Biochemist: A methionine stands out at this site, on a target helix that ends in a phenylalanine-bearing loop. The target is a tail assembly chaperone from Streptomycetaceae, possibly just one domain of it.

The target sequence is: MGEYGTYDPASVRPGAPDRVPPAGALVDSDGNVLPTFDQRHTEPFEGLLYLGALTKTFTWLGHSFVLRTLGPDEQLAIALLVKPYVGTAGEQLAYTTAIAALATVSVDGEELPTPIGEDSQLAEWAHARFNYVKKNWFGFTIAQVFQEFLELEHTVAQVVEAMGKAFGPTDSTPGSNGASE

The starting 72-residue minibinder is: SEEELISVLVQIVSRIIKNPGLSDDDKEQLLRAFFEEFPDYMDEVEDLLRDYLDPDEFRLFRRFWRKFKRER

Computed backbone of the complex, before any changes:
Amino acid sequence: MGEYGTYDPASVRPGAPDRVPPAGALVDSDGNVLPTFDQRHTEPFEGLLYLGALTKTFTWLGHSFVLRTLGPDEQLAIALLVKPYVGTAGEQLAYTTAIAALATVSVDGEELPTPIGEDSQLAEWAHARFNYVKKNWFGFTIAQVFQEFLELEHTVAQVVEAMGKAFGPTDSTPGSNGASE
Amino acid sequence: SEEELISVLVQIVSRIIKNPGLSDDDKEQLLRAFFEEFPDYMDEVEDLLRDYLDPDEFRLFRRFWRKFKRER
Repeated sequence: MGEYGTYDPASVRPGAPDRVPPAGALVDSDGNVLPTFDQRHTEPFEGLLYLGALTKTFTWLGHSFVLRTLGPDEQLAIALLVKPYVGTAGEQLAYTTAIAALATVSVDGEELPTPIGEDSQLAEWAHARFNYVKKNWFGFTIAQVFQEFLELEHTVAQVVEAMGKAFGPTDSTPGSNGASE
Repeated sequence: SEEELISVLVQIVSRIIKNPGLSDDDKEQLLRAFFEEFPDYMDEVEDLLRDYLDPDEFRLFRRFWRKFKRER
């Protein structure tokens, strides 16, 4: 069903791609092209259900960081990374580390390490970044990046609220759109 | 911060303008919400959008923003 261009190359999801169609694209087991980790497109929904990752840049201790927002897939991957630490004293540190690892696009223009190979899955990508940050960053760096991430998410929420006013309760479509009040 | 808010607005506005699934009327309706909520930032957002939008896209945004400013 996805082969008719309704949302073919631009609306794919992370999966288990085992071929290389357009450069940089991943393909699921059905042949659908998957988005890169940093971009997800659900264009069939008029482009408003998913805005893609939003970014910010900040400087800390003389280094330039680029951070991004995290979508549901990344948040679920974080839950899996944190799972071994749930209920331990390290749970919060594992969570802040996972956030910092997945939300950091680059430091001084260099991306964080990614798994080498054409077939990297989200979980493998997430695990590699988590281990890198856990082993190589000072805790103060992780905490600062985590704080900047929270600020970015708050700013995005502030802007998204304005979008809700454009499609809010004045939509008179009954029930079929999820009972807007 | 204001710089962060402006950056987020630029990113979202550019994606709205570039979205082939939205009619120009839908794009204008969405952008008017931002114009109403964040009017003090939109001139700077416009300046920065030159780096994200092609000329036709930029003219579309500029038309919507100028129209809104005349109406208020």

Structural biologist: That is the target's Met163, and the site also takes in another helix, a loop and a short strand. Every structure and binding effect here comes from prediction, not laboratory measurement.

Biochemist: Is Q11E, on the binder's first helix, favourable for binding?

Structural biologist: No, it is predicted to be strongly unfavourable. The binder's Gln11 rests on the target strand at Leu54 and Thr55, hydrogen-bonding to Thr55's backbone and side chain. With glutamate, no reliable pose emerges, perhaps because it cannot donate hydrogen bonds as an amide does.

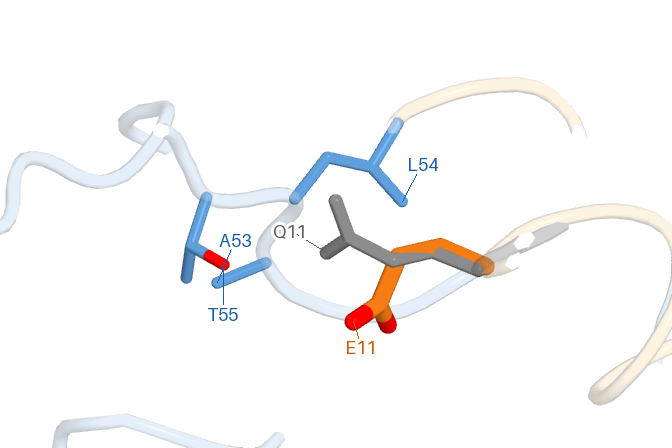
Q11E laid onto the earlier pose, with the old side chain gray, the new one orange, and the target's Ala53, Leu54 and Thr55 blue. The close-ups each come from a single predicted structure, whose polar contacts are dashed; the text follows the consensus of the predictions, so the two can differ.

Biochemist: What's the likely effect of Q11N, A33W and F34W together?

Structural biologist: Likely a large loss in binding, with no dependable pose. Asparagine may fall short of the target strand. On the binder's second helix, tryptophans replace Ala33, which grazes the target's Ala162 and Ala166, and Phe34, which meets its Val159 and Met163. Crowding is plausible, but no single substitution can be blamed.

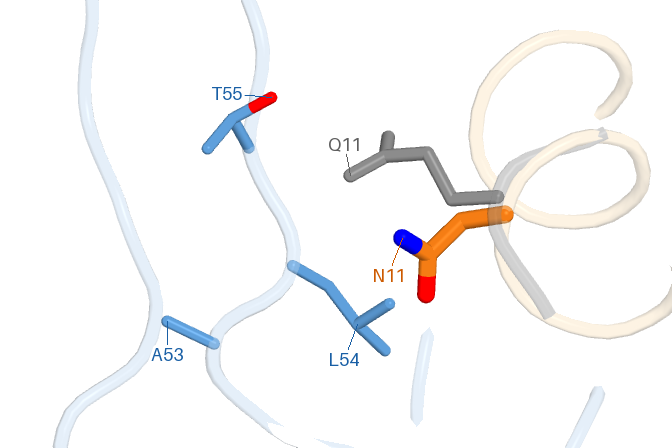
Q11N laid onto the earlier pose, beside the target's Ala53, Leu54 and Thr55.

Biochemist: Could R15N, Q29K and E37N cost the binder some grip?

Structural biologist: Yes, the predicted grip loosens. The binder's Arg15 hydrogen-bonds to the target's loop backbone at Leu51, Gly52 and Ala53, whereas asparagine only brushes Leu51 in a shifted pose. Binder position 29 makes no lasting contact either way, and 37 still meets the target's Ala162. The lost bonds may matter, though this variant cannot isolate them.

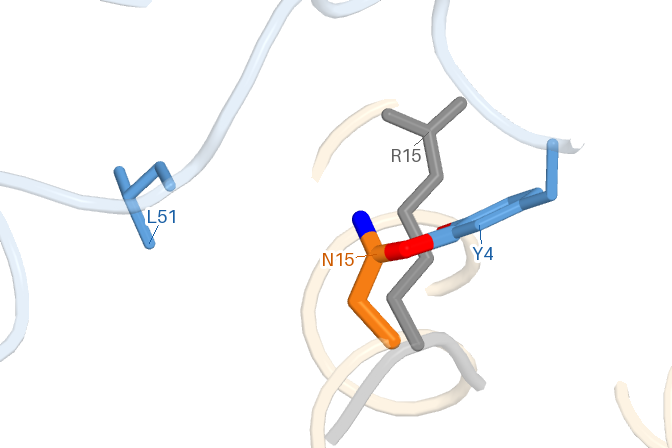
R15N near the target's Tyr4 and Leu51, with the old binder laid onto the new pose.

Biochemist: Does V8F give better affinity than the best design so far, still the starting one?

Structural biologist: No, far poorer predicted affinity. The binder's Val8 nestles against Thr155, Val156 and Val159 on the target helix. Phenylalanine yields no trustworthy pose, probably because its ring is too big.

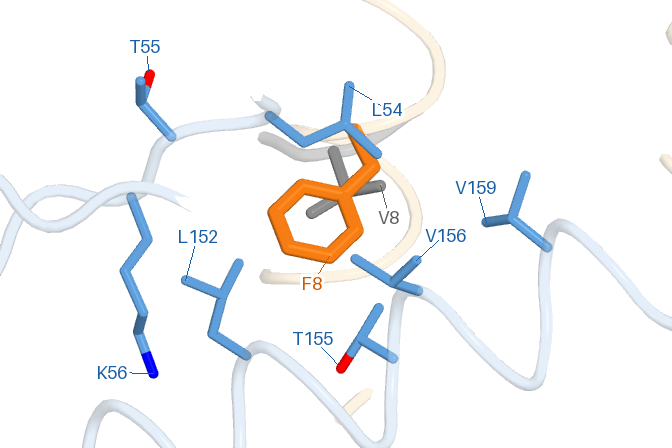
V8F among the target's Leu54, Leu152, Thr155, Val156 and Val159.

Biochemist: Would you estimate that S7Y improves, impairs or maintains binding?

Structural biologist: It likely maintains it. The binder's Ser7 hardly reaches the target's Thr55, while tyrosine lies against Thr55 and Lys56. But the pose moves, and the binder's Val8 and Arg15 give up some contacts, so gains and losses may cancel.

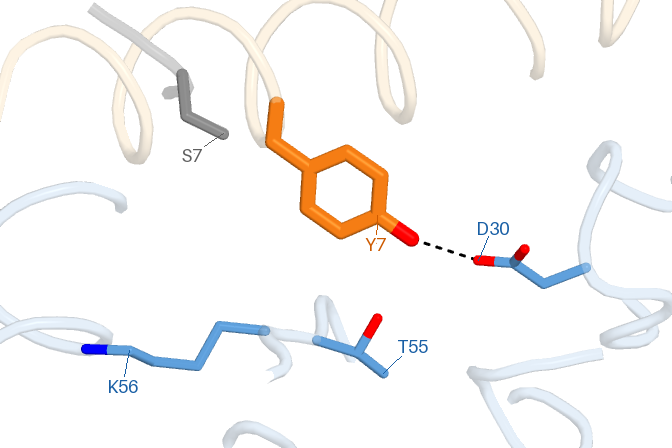
S7Y beside the target's Thr55 and Lys56.

Biochemist: Is R15K a favourable change?

Structural biologist: It is predicted to be neutral, so the binder keeps arginine. Lysine retains the hydrogen bond to the target's Leu51 backbone, drops those to Gly52 and Ala53, and lies against Leu51 and Leu54. A long, positive side chain seems sufficient here.

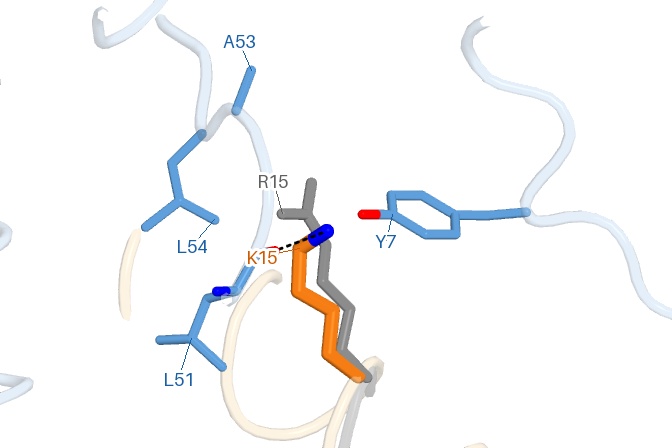
R15K near the target's Leu51, Ala53 and Leu54, with the old binder laid onto the new pose.

Biochemist: What's the likely effect of V8N?

Structural biologist: Likely a large loss, with no credible pose. Asparagine is near valine's size but brings a polar amide to the target's Val156 and Val159. Taken with V8F, this suggests the spot needs something both small and nonpolar.

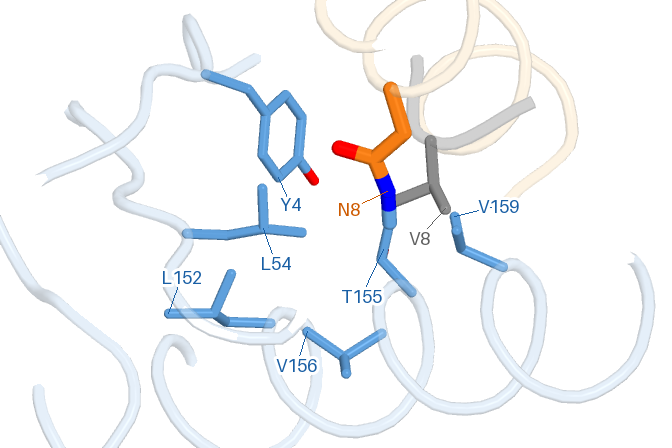
V8N among the target's Leu152, Thr155, Val156 and Val159.

Biochemist: Could L30I, on the binder's second helix, cost it some grip?

Structural biologist: No, the predicted grip tightens, making this the best design so far. Leucine touches the target's Leu48 and Phe167; isoleucine keeps both and adds Met163 and Ala166. Branching closer to the backbone may suit this nonpolar patch better.

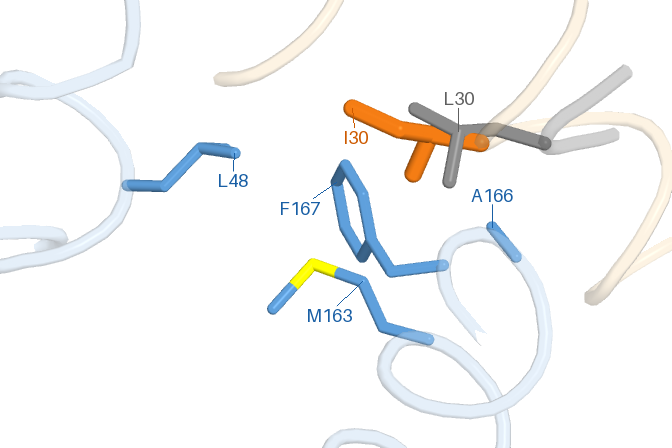
L30I among the target's Leu48, Met163, Ala166 and Phe167.

Biochemist: Do E4L, N19H and Q29K together give better affinity than that design?

Structural biologist: Yes, much better predicted affinity, and all three are carried forward. The binder's Glu4 forms a salt bridge with the target's Lys56 but sits near its negative Glu148 and Glu151. Leucine gives up that bridge and its hydrogen bonds, removes the likely repulsion, and fits against Lys56, Glu151, Leu152 and Thr155.

In the binder's loop, Asn19 by now only skims the target's Gly47 and Leu48, whereas histidine rests on Gly47 and hydrogen-bonds to its backbone. The binder's Lys29 stays against the target's Ala166, trading glutamine's backbone hydrogen bond there for contact with Phe167. The credit cannot be divided among them.

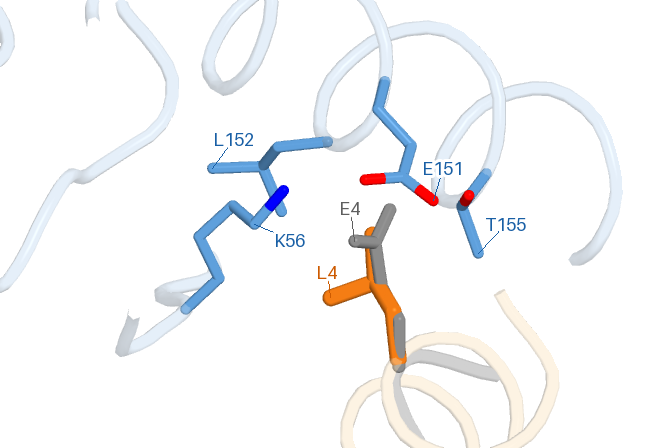
E4L beside the target's Lys56, Glu151, Leu152 and Thr155.

Biochemist: Does I30L now improve, impair or maintain binding?

Structural biologist: It likely impairs it severely. Leucine keeps the target's Leu48 and Phe167 but exchanges Met163 for Phe45. The pose shifts and the binder's His19 leaves the target's Gly47, suggesting isoleucine helps seat the whole binder.

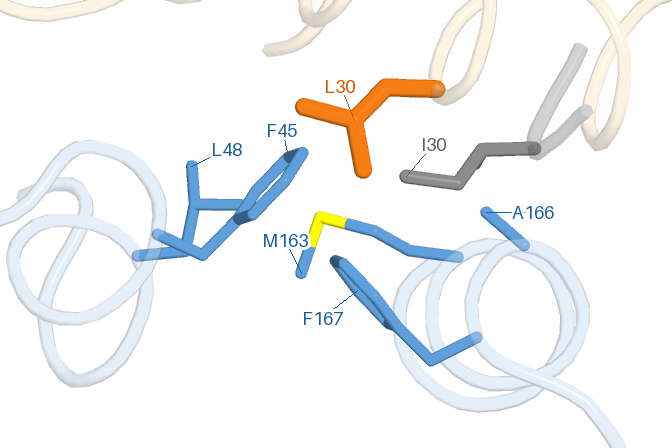
I30L among the target's Phe45, Leu48, Met163 and Phe167.

Biochemist: Are S1R, I16M and I30L favourable in combination?

Structural biologist: No, they are predicted to be very unfavourable. At the binder's tip, Ser1's backbone hydrogen bond to the target's Glu151 gives way to a glancing arginine contact. Methionine loses the binder Ile16's contact with the target's Leu51, and Leu30 retains only the target's Phe167. I30L alone does comparable damage, so the others' effects are unclear.

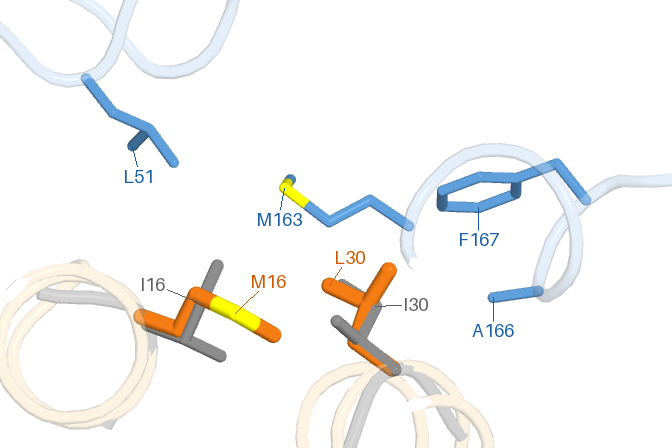
I30L and I16M with the target's Leu51, Met163, Ala166 and Phe167, the old binder laid onto the new pose.

Biochemist: What's the likely effect of I16D?

Structural biologist: Likely a large loss. Unlike isoleucine, aspartate makes no stable contact with the target's Leu51, and as the pose moves the binder's His19 parts from the target's Gly47. A charge may be unwelcome beside leucine, or may unsettle the binder's first helix.

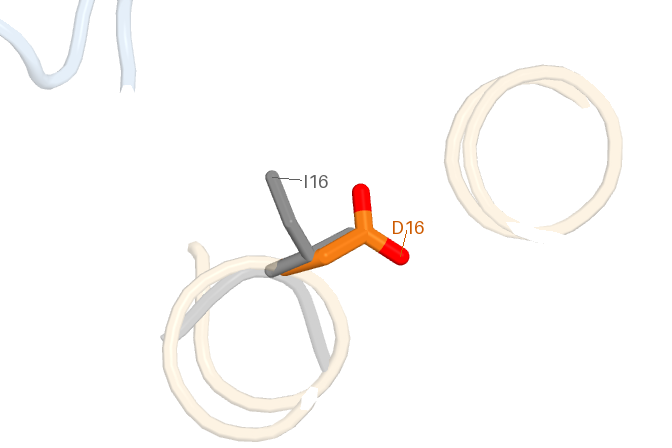
I16D, with the old binder laid onto the new pose and no target residue near enough to draw.

Biochemist: Could L5F cost the binder some grip?

Structural biologist: Yes, the predicted grip loosens sharply. Leucine meets the target's Thr155, and phenylalanine adds Val159. Yet the pose shifts, and the binder's Ile16 and His19 lose the target's Leu51 and Gly47, respectively. Extra bulk at one end of the first helix may displace the other.

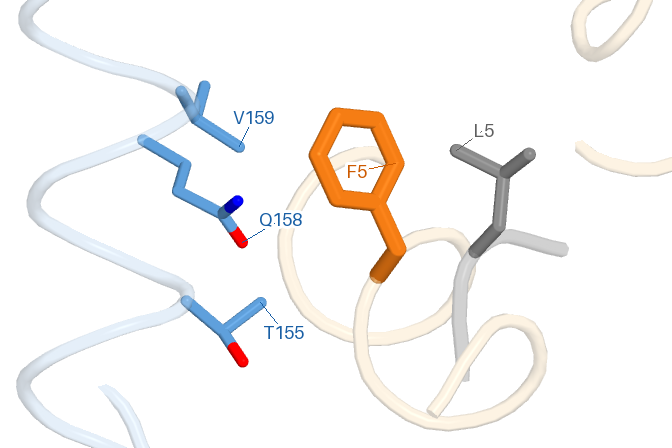
L5F beside the target's Thr155, Gln158 and Val159.

Biochemist: Does F34L give better affinity than the best design so far?

Structural biologist: Yes, better predicted affinity, and it is kept. Phenylalanine contacts the target's Val159, Ala162 and Met163, leucine only the latter two. The binder's Arg15 regains a hydrogen bond to the target's Gly52, while its Ile16 loses the target's Leu51. The smaller side chain may seat more easily, but the contacts don't clearly explain the gain.

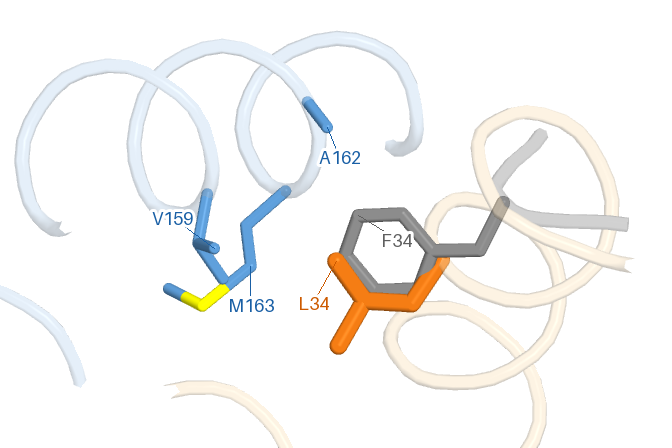
F34L beside the target's Val159, Ala162 and Met163.

Biochemist: Does F38L improve, impair or maintain binding?

Structural biologist: It likely impairs it. From the loop after the binder's second helix, Phe38 covers the target's Gln158, Val159 and Ala162. Leucine just grazes Gln158 and Ala162 in an altered pose, so the ring's reach seems useful.

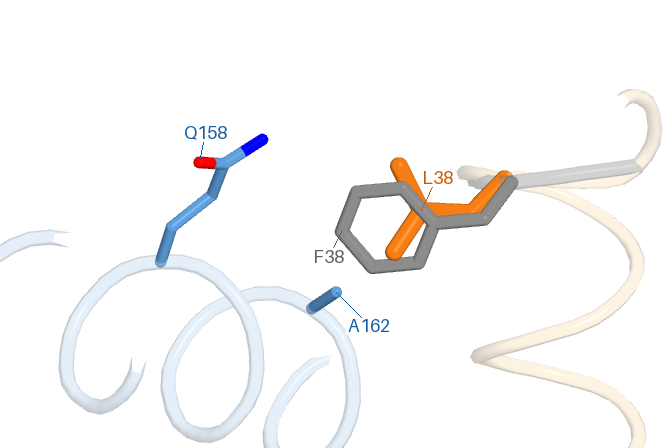
F38L near the target's Gln158 and Ala162, with the old binder laid onto the new pose.

Biochemist: Is Q11H favourable?

Structural biologist: No, it is predicted to be unfavourable. Histidine still touches the target's Leu54 but loses glutamine's packing and hydrogen bonds at Thr55. The strand seems to prefer a flexible amide of glutamine's length.

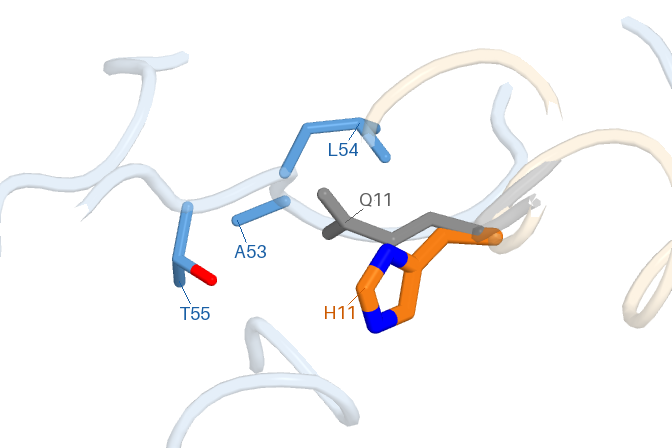
Q11H beside the target's Ala53, Leu54 and Thr55.

Biochemist: Which design is best overall?

Structural biologist: The one carrying E4L, N19H, Q29K, L30I and F34L, predicted to bind far better than the start, with a confidently modelled interface.

Its sequence is: SEELLISVLVQIVSRIIKHPGLSDDDKEKILRALFEEFPDYMDEVEDLLRDYLDPDEFRLFRRFWRKFKRER

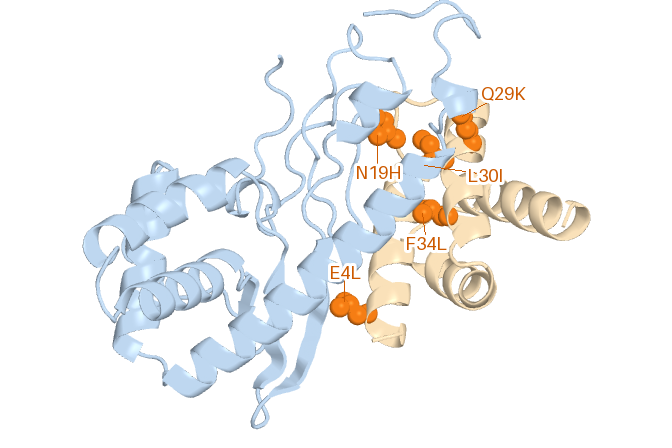
The final complex, with the target pale blue, the binder pale orange, and side chains that differ from the start as orange spheres.

Biochemist: So what does this target want from a binder?

Structural biologist: The predictions favour closely sized nonpolar side chains along the target helix from Thr155 to Met163. On the binder, that means small valine at 8, leucine over phenylalanine at 5 and 34, isoleucine at 30 and an aromatic ring at 38. For the target's strand and loop backbone, they favour glutamine at binder position 11 and arginine or lysine at 15. The binder's Leu4, His19 and Lys29 are supported only as a group.

They argue against bulk at binder positions 5 and 8, polarity at 8, negative charge at 11 or 16, and leucine at 30 or 38.